Redesigning a nanobody against a bacterial DNA repair methyltransferase

The surface covered by this nanobody is one face of the methylated-DNA–protein-cysteine methyltransferase from Bacillales: a helix carrying both greasy and acidic residues, the loop that follows it, and the strand beyond. The enzyme repairs alkylated DNA by moving the alkyl group onto one of its own cysteines. Structures and outcomes alike are computed, not measured: each mutant is judged by how its modelled interface is predicted to fare, and whether any of them really binds is unknown.

Target sequence: MEFEIIYWSLLEHEGWNLYLAATAKGLCFVGSQNQPFEELSLWAEKHFPGSTLIQNNEKLQLYVEELMEYFQGKRRTFTIPSDYHGTAFQVAVWKALCEIPYGETKSYSDIANHIQKPAAVRAVGTAIGANPVLITVPCHRVIGKNGKLTGFRGGLEMKKRLLELERESMSVTT

Starting nanobody, numbered sequentially along the chain shown: QVQLQESGGGLVQAGGSLRLSCAASGNPFDLRYMGWYRQAPGKEREFVAAIFVRGLKIYADSVKGRFTISRDNAKNTVYLQMNSLKPEDTAVYYCASAFGKYWGQGTQVTVSS

In silico complex, binder last:
């Protein structure tokens, strides 16, 4: 029984439009580009029944600042705490994603090998697609073995945009 | 179809309390999200609070800490407890479901100074 207050804010920055949410323990949700508030509220209803969503820009300020720096190409790693909500398998996958360096990509098989479950590639793909914390858990950095973009909760356009942002930042001295 | 019937509106002095009820019937899928909106004279309808069937609650910033939303799933009824009322809370309060797809007829709340 987890009755919590979940604080949220809308990040609007240079064409990025994302809902963010955090518990007292850290960032628990980063939404898809240009999706309505309902993406967050339906997710929260499923994972935090009985809790309360409250808009609070001050509580989310540090998370928003780091994401804005990321979008500007000025931040390559995040220091903000995360509060992962998922099965033990999902959390293991999401933590493995966080080890993919900025500007690099890995295959689904690479992630399965990393968590020492090489036979679980399909299950890894499902867990990657269930990532509730887009960008800071960098599921956009996982691609198919032939370079094909697949399996991204925020849609392929958002995934492509994130990959391009990172590639362009790596080619420019800041 | 969804039917929503508000009750409990009225006249109250500033600082007072009022409890609204919304009895609902219809497709359970459309009743998973129920809430309250309000419309003051000459203003746009604005969100007040909502509650999901599993108990997730959402409040507008202007009412948090003063209003409490709850629901009785067995009766398909949603309640809005309004405390510490201010004159700016004066409005017609509408029950809504399915993210504003279905609406009740509204109940008047008037807060006198």

On the target, the helix contributes F37, E38, S41, L42, A44 and E45, the loop G50 and S51, and the strand T52, L53 and I54. Most of the nanobody's contacts come from CDR2. There F52 lies against S41, L42 and E45, L56 fills a patch formed by S41, A44, E45, S51 and L53, and I58 meets F37 and L53. The backbone of K57 hydrogen-bonds with the backbones of S51 and L53, while its side chain bonds to the backbone of G50. From CDR3, F99 touches E38 and L42. This design is the first reference.

The first mutant carries F52Y + K57R + Y59V, all in CDR2, and its modelled interface improves, so it becomes the reference. Y52 keeps the contacts of F52 and adds a hydrogen bond to target S41, R57 keeps the bonds of K57 and also packs on T52, and V59 stays on T52 while its backbone bonds with that of L53. Tyrosine's hydroxyl probably helps beside a polar serine, but the three edits cannot be separated.

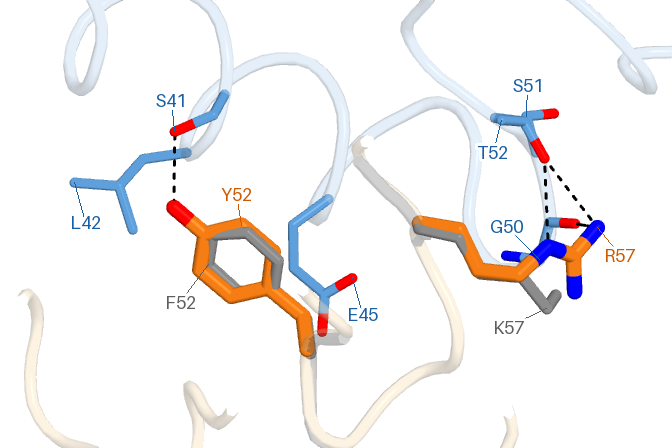
Close-up of F52Y and K57R, with the old side chains gray, the new ones orange and target residues S41, L42, E45, G50, S51 and T52 blue. Here and below, any dashes link polar atoms that lie close in one sampled model; some don't hold up in repeat predictions, and the text doesn't count them.

The second mutant combines L56G + R57S + V59L, and predicted binding is greatly reduced; the reference stays. L56 had covered S41, A44, E45, S51 and L53 on the target, and R57 had reached the backbone of G50. The model no longer places the mutant reliably, so its new contacts cannot be read. Glycine has no side chain to fill the leucine's patch, which may be part of the cause.

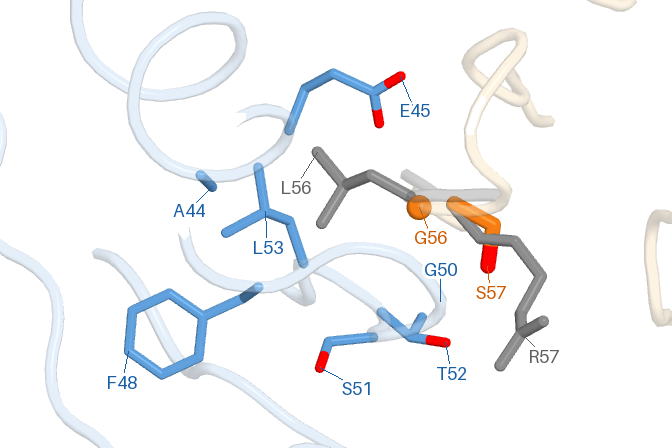
Close-up of L56G and R57S, laid onto the earlier design's pose, near target residues A44, E45, G50, S51, T52 and L53.

Next comes V53I + K101E, one edit in CDR2 and one in CDR3. The modelled interface deteriorates sharply, and the reference is kept. V53 only grazes target E45 and K101 has no steady contact, so the loss of a dependable pose is not explained by the contacts.

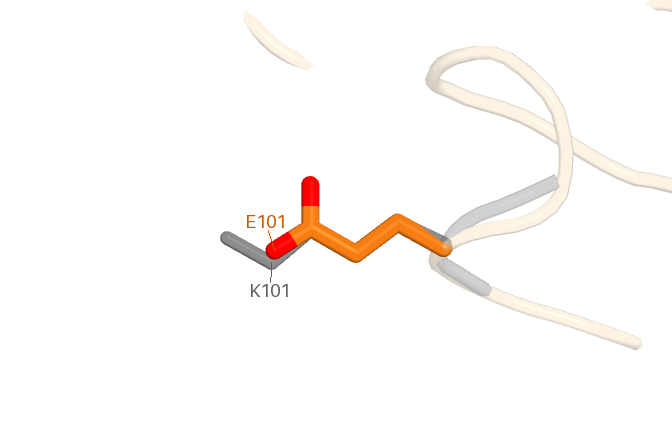
Close-up of K101E, laid onto the earlier design's pose, with no target residue near enough to be drawn.

With Y33E + R57K, in CDR1 and CDR2, predicted binding is essentially unchanged, and the reference is not replaced. Position 33 has no steady target contact before or after. K57 gives up the side-chain bond to the backbone of G50 but retains its packing on T52 and its backbone bonds with S51 and L53. Lysine is also long and positively charged, which may be why it serves about as well.

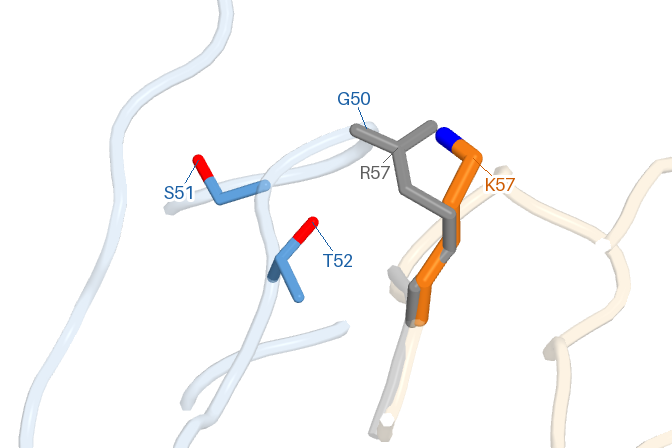
Close-up of R57K near target residues G50, S51 and T52.

The mutant R57F + F99R alters CDR2 and CDR3, and its modelled interface is far worse than that of the reference, which remains. R57 had bonded to the backbone of G50 and packed on T52; F99 had rested on E38. No trustworthy pose replaces them. Phenylalanine lacks the charge and polarity of arginine, a plausible weakness at 57, whereas arginine near the acidic E38 would not be an obvious fault.

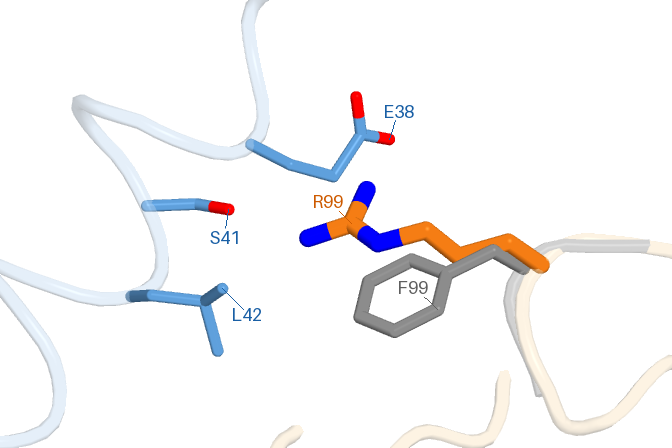
Close-up of F99R, laid onto the earlier design's pose, near target residues E38, S41 and L42.

L56R + R57E changes two neighbours in CDR2, and predicted binding falls steeply, leaving the reference in place. The leucine had sat among S41, A44, E45, S51 and L53, and the arginine had held the backbone of G50. The model finds no reliable arrangement for the mutant. A charged side chain probably suits the partly greasy patch under L56 poorly, though R57E could equally be to blame.

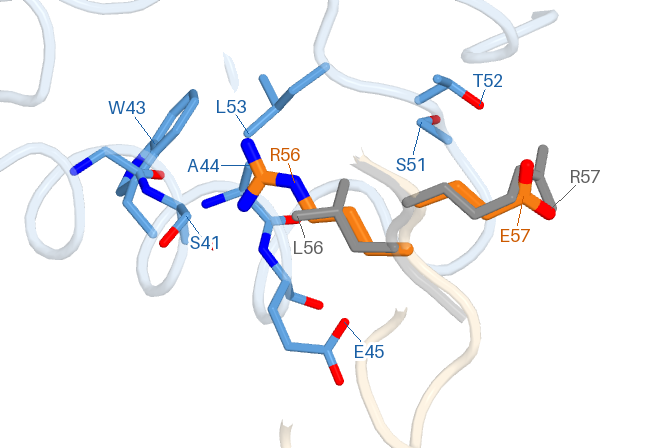
Close-up of L56R and R57E, laid onto the earlier design's pose, near target residues S41, A44, E45, S51, T52 and L53.

In the mutant R54K + I58L, again within CDR2, the modelled interface deteriorates badly, and the reference carries on. R54 had packed on E45 and P49, with its backbone bonded to E45; I58 had packed on F37 and L53. Both edits preserve the general chemistry, charge in one case and greasiness in the other, so the contacts do not show why the pose is lost.

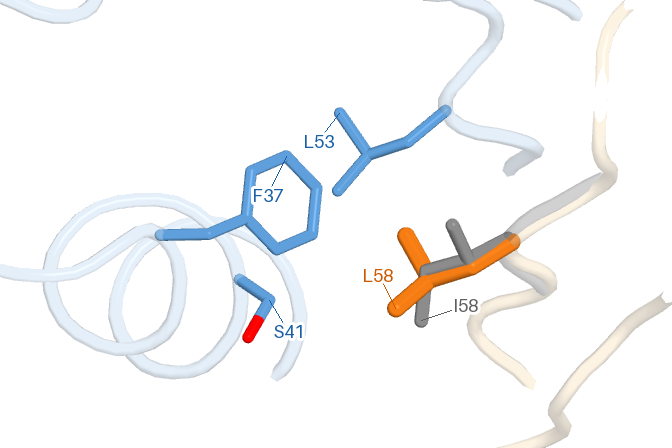
Close-up of I58L, laid onto the earlier design's pose, near target residues F37, S41 and L53.

The pair R32K + Y33L lies in CDR1, and predicted binding is improved; this mutant is the new reference. Neither position has a steady target contact before or after the edits, so the gain has no direct explanation at the interface. In the new reference F99 packs on F37 as well as E38, and the side chain of R54 bonds to the backbone of K46.

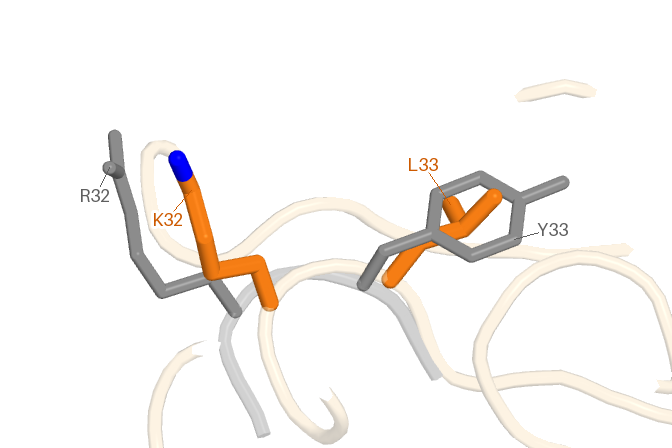
Close-up of R32K and Y33L, with no target residue near enough to be drawn.

R54K + F99E joins a CDR2 edit to one in CDR3, and predicted binding is about the same, so the reference stands. K54 keeps its packing on E45 and its backbone bond there but loses the side-chain bond to the backbone of K46. E99 still packs on E38, although the two carry like charges, and it no longer touches F37. Like charges would be expected to repel, yet any penalty is not visible in the overall result.

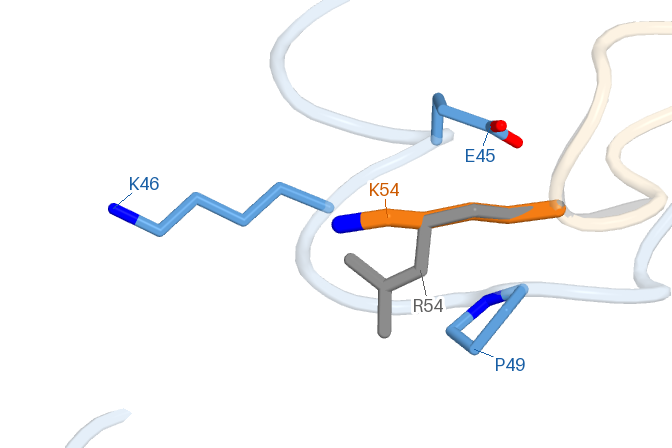
Close-up of R54K near target residues E45, K46 and P49.

The mutant R57Q + V59T + F99V fares much worse in the model, and the reference is retained. R57 had bonded to the backbone of G50, V59 had packed on T52, and F99 had lain on F37 and E38. None of these contacts can be traced in the mutant for want of a dependable pose. Glutamine is polar but uncharged, a possible handicap at 57 that the accompanying edits leave unproven.

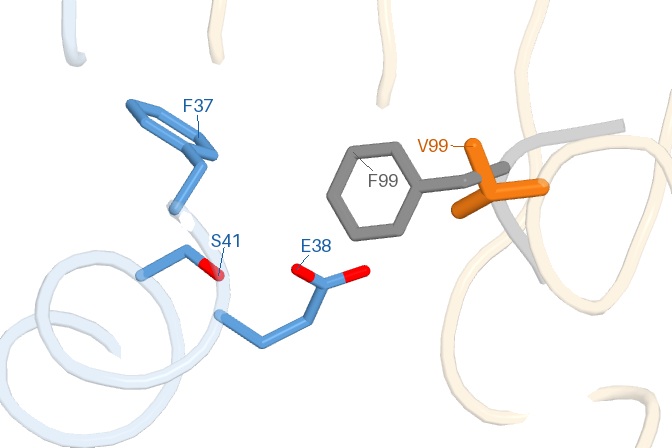
Close-up of F99V, laid onto the earlier design's pose, near target residues F37, E38 and S41.

G55Y + V59I follows, both edits in CDR2, and the modelled interface collapses; the reference does not change. The backbone of G55 had bonded with that of target G50, and V59 had packed on T52. Tyrosine puts a large side chain where glycine has none, so crowding is a reasonable suspicion, but V59I is not ruled out.

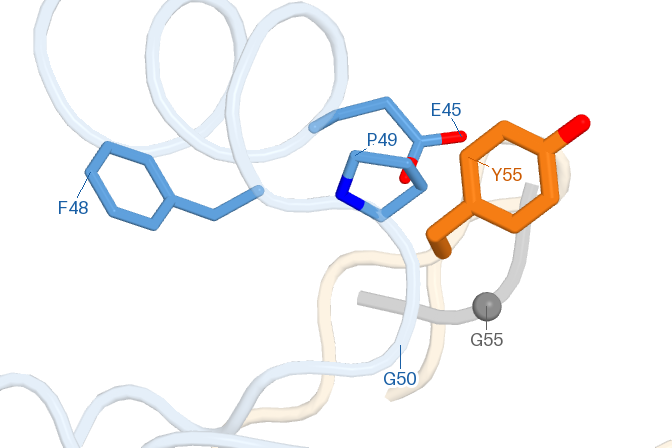
Close-up of G55Y, laid onto the earlier design's pose, near target residues E45, F48, P49 and G50.

For R57A + V59Y, predicted binding is severely reduced, and the reference holds. Tyrosine at 59 is the starting residue, and there it packed on T52 alongside K57. Alanine cannot supply the long, charged side chain that reached the backbone of G50, so R57A is the likelier culprit, though the surrounding sequence has changed since the start.

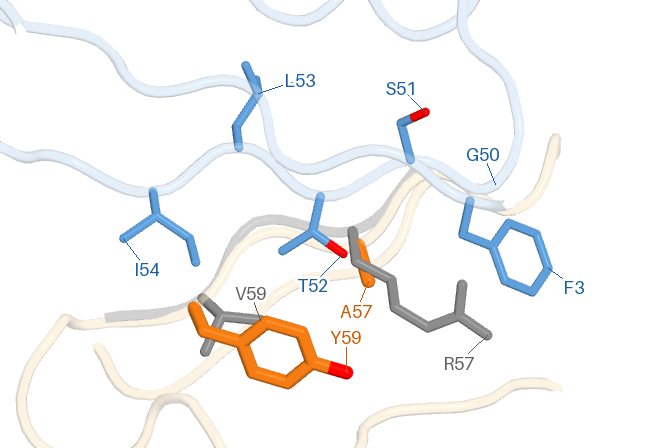
Close-up of R57A and V59Y, laid onto the earlier design's pose, near target residues G50, S51, T52, L53 and I54.

G55L + L56F alters adjacent CDR2 positions, and the modelled interface is much poorer; the reference persists. G55 had made its backbone bond with G50, and L56 had filled the patch around A44, E45 and L53. Both replacements are bulkier than the originals, which may be too much for this close contact, but the model gives no reliable view of the mutant.

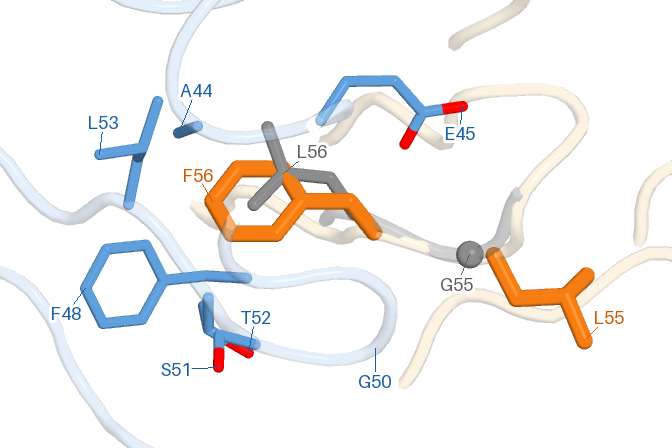
Close-up of G55L and L56F, laid onto the earlier design's pose, near target residues A44, E45, G50, S51 and L53.

With R57P + F99Y, in CDR2 and CDR3, predicted binding drops heavily, and the reference is unaltered. Tyrosine retains the aromatic ring that had packed on F37 and E38. Proline has neither the length nor the charge of R57, and it lacks the backbone hydrogen needed to donate a hydrogen bond, so it is the more probable cause.

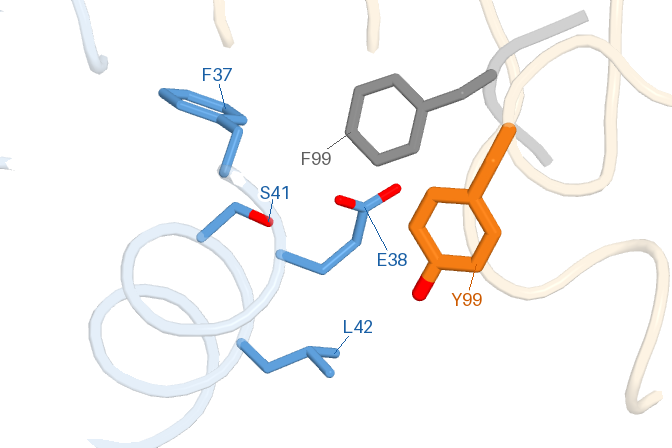
Close-up of F99Y, laid onto the earlier design's pose, near target residues F37, E38, S41 and L42.

The mutant R54K + L56I stays within CDR2, and its modelled interface worsens greatly, so the reference is kept. R54 had bonded to the backbone of K46, and L56 had covered S41, A44, E45, S51 and L53. Since R54K was tolerated beside F99E, suspicion leans towards L56I. Isoleucine is as greasy as leucine and of the same size, so perhaps its different shape matters.

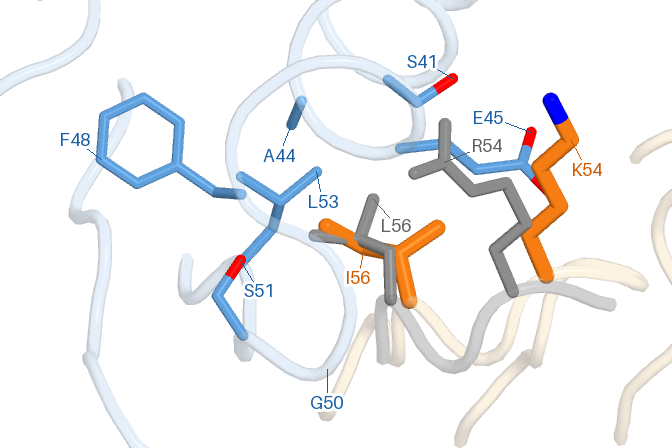
Close-up of R54K and L56I near target residues S41, A44, E45, G50, S51 and L53.

Y52L + V53S is another CDR2 pair, and predicted binding is strongly reduced; the reference remains. Here the contacts can be read: L52 touches only E45, losing the hydrogen bond to S41 and the packing on S41 and L42. S53 gains a backbone bond to E45, which evidently does not compensate. Leucine has neither ring nor hydroxyl, a likely reason for the losses at 52.

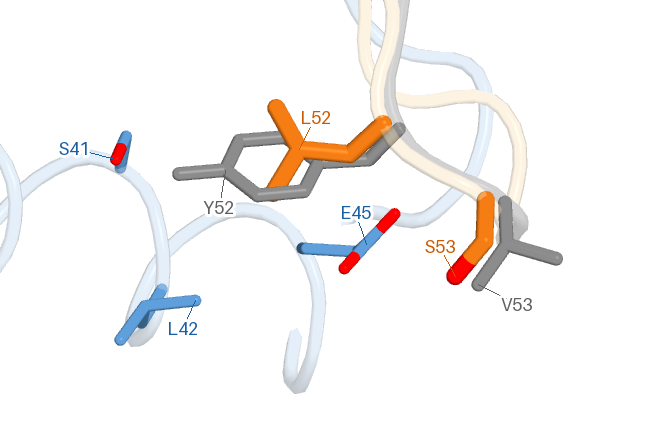
Close-up of Y52L and V53S near target residues S41, L42 and E45.

The mutant F29E + A98G has one edit in CDR1 and one in CDR3, and its modelled interface improves, making it the reference. Neither residue has a steady target contact before or after, so the interface offers no explanation, and the two edits cannot be told apart.

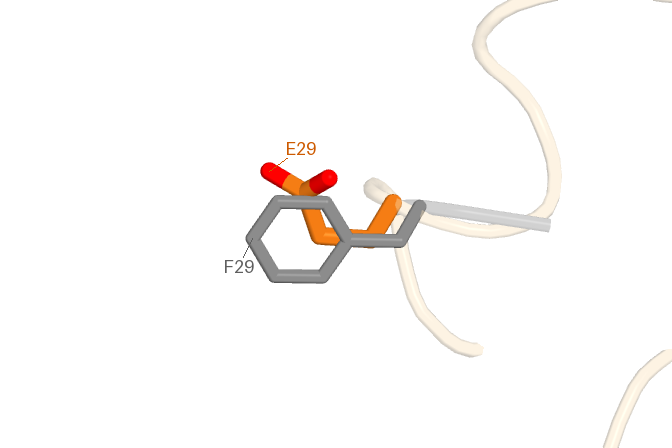
Close-up of F29E, with no target residue near enough to be drawn.

This last mutant is the best design overall, and its predicted binding is far better than that of the start. It differs by F29E, R32K, Y33L, F52Y, K57R, Y59V and A98G.

Final nanobody: QVQLQESGGGLVQAGGSLRLSCAASGNPEDLKLMGWYRQAPGKEREFVAAIYVRGLRIVADSVKGRFTISRDNAKNTVYLQMNSLKPEDTAVYYCASGFGKYWGQGTQVTVSS

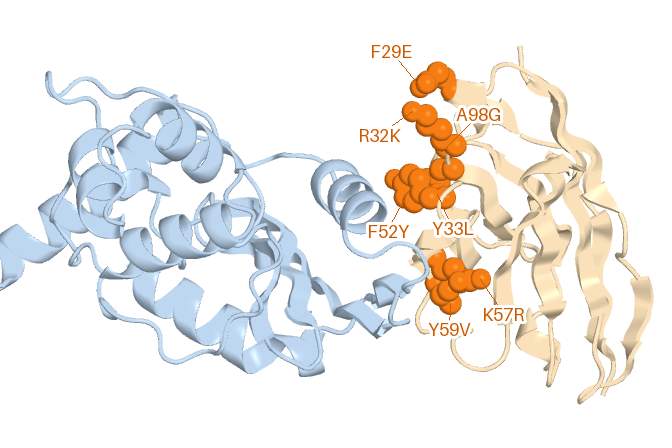
The whole final complex, with the target pale blue, the nanobody pale orange and the side chains that differ from the start shown as orange spheres.

What the predictions favor for this target is a CDR2 that fits closely over the helix, loop and strand. Position 52 does best with an aromatic side chain against S41, L42 and E45; tyrosine also bonds to S41, while leucine loses most of these contacts. Position 56 appears to want leucine itself, since glycine, arginine, phenylalanine and isoleucine all appear in failed mutants, though never alone. Position 57 favors a long, positively charged side chain near G50 and T52: lysine and arginine both serve, whereas serine, phenylalanine, glutamate, glutamine, alanine and proline occur only in mutants that fare far worse, again with other edits.

Glycine at 55 seems worth keeping for its backbone bond with G50, as both bulky replacements failed in company. Isoleucine at 58, against F37 and L53, is also the safer choice, on the evidence of one paired edit. Valine at 59 belongs to the best design, but its separate worth is unproven. Position 54 accepts lysine in one pairing, so its side-chain bond to K46 looks dispensable. At 99, phenylalanine packs on F37 and E38, yet glutamate is tolerated in one pairing, so an aromatic residue is not shown to be essential. Finally, edits away from the contacts, in CDR1 and at 98, accompany predicted gains that the interface does not explain; they merit testing, but not a confident rule.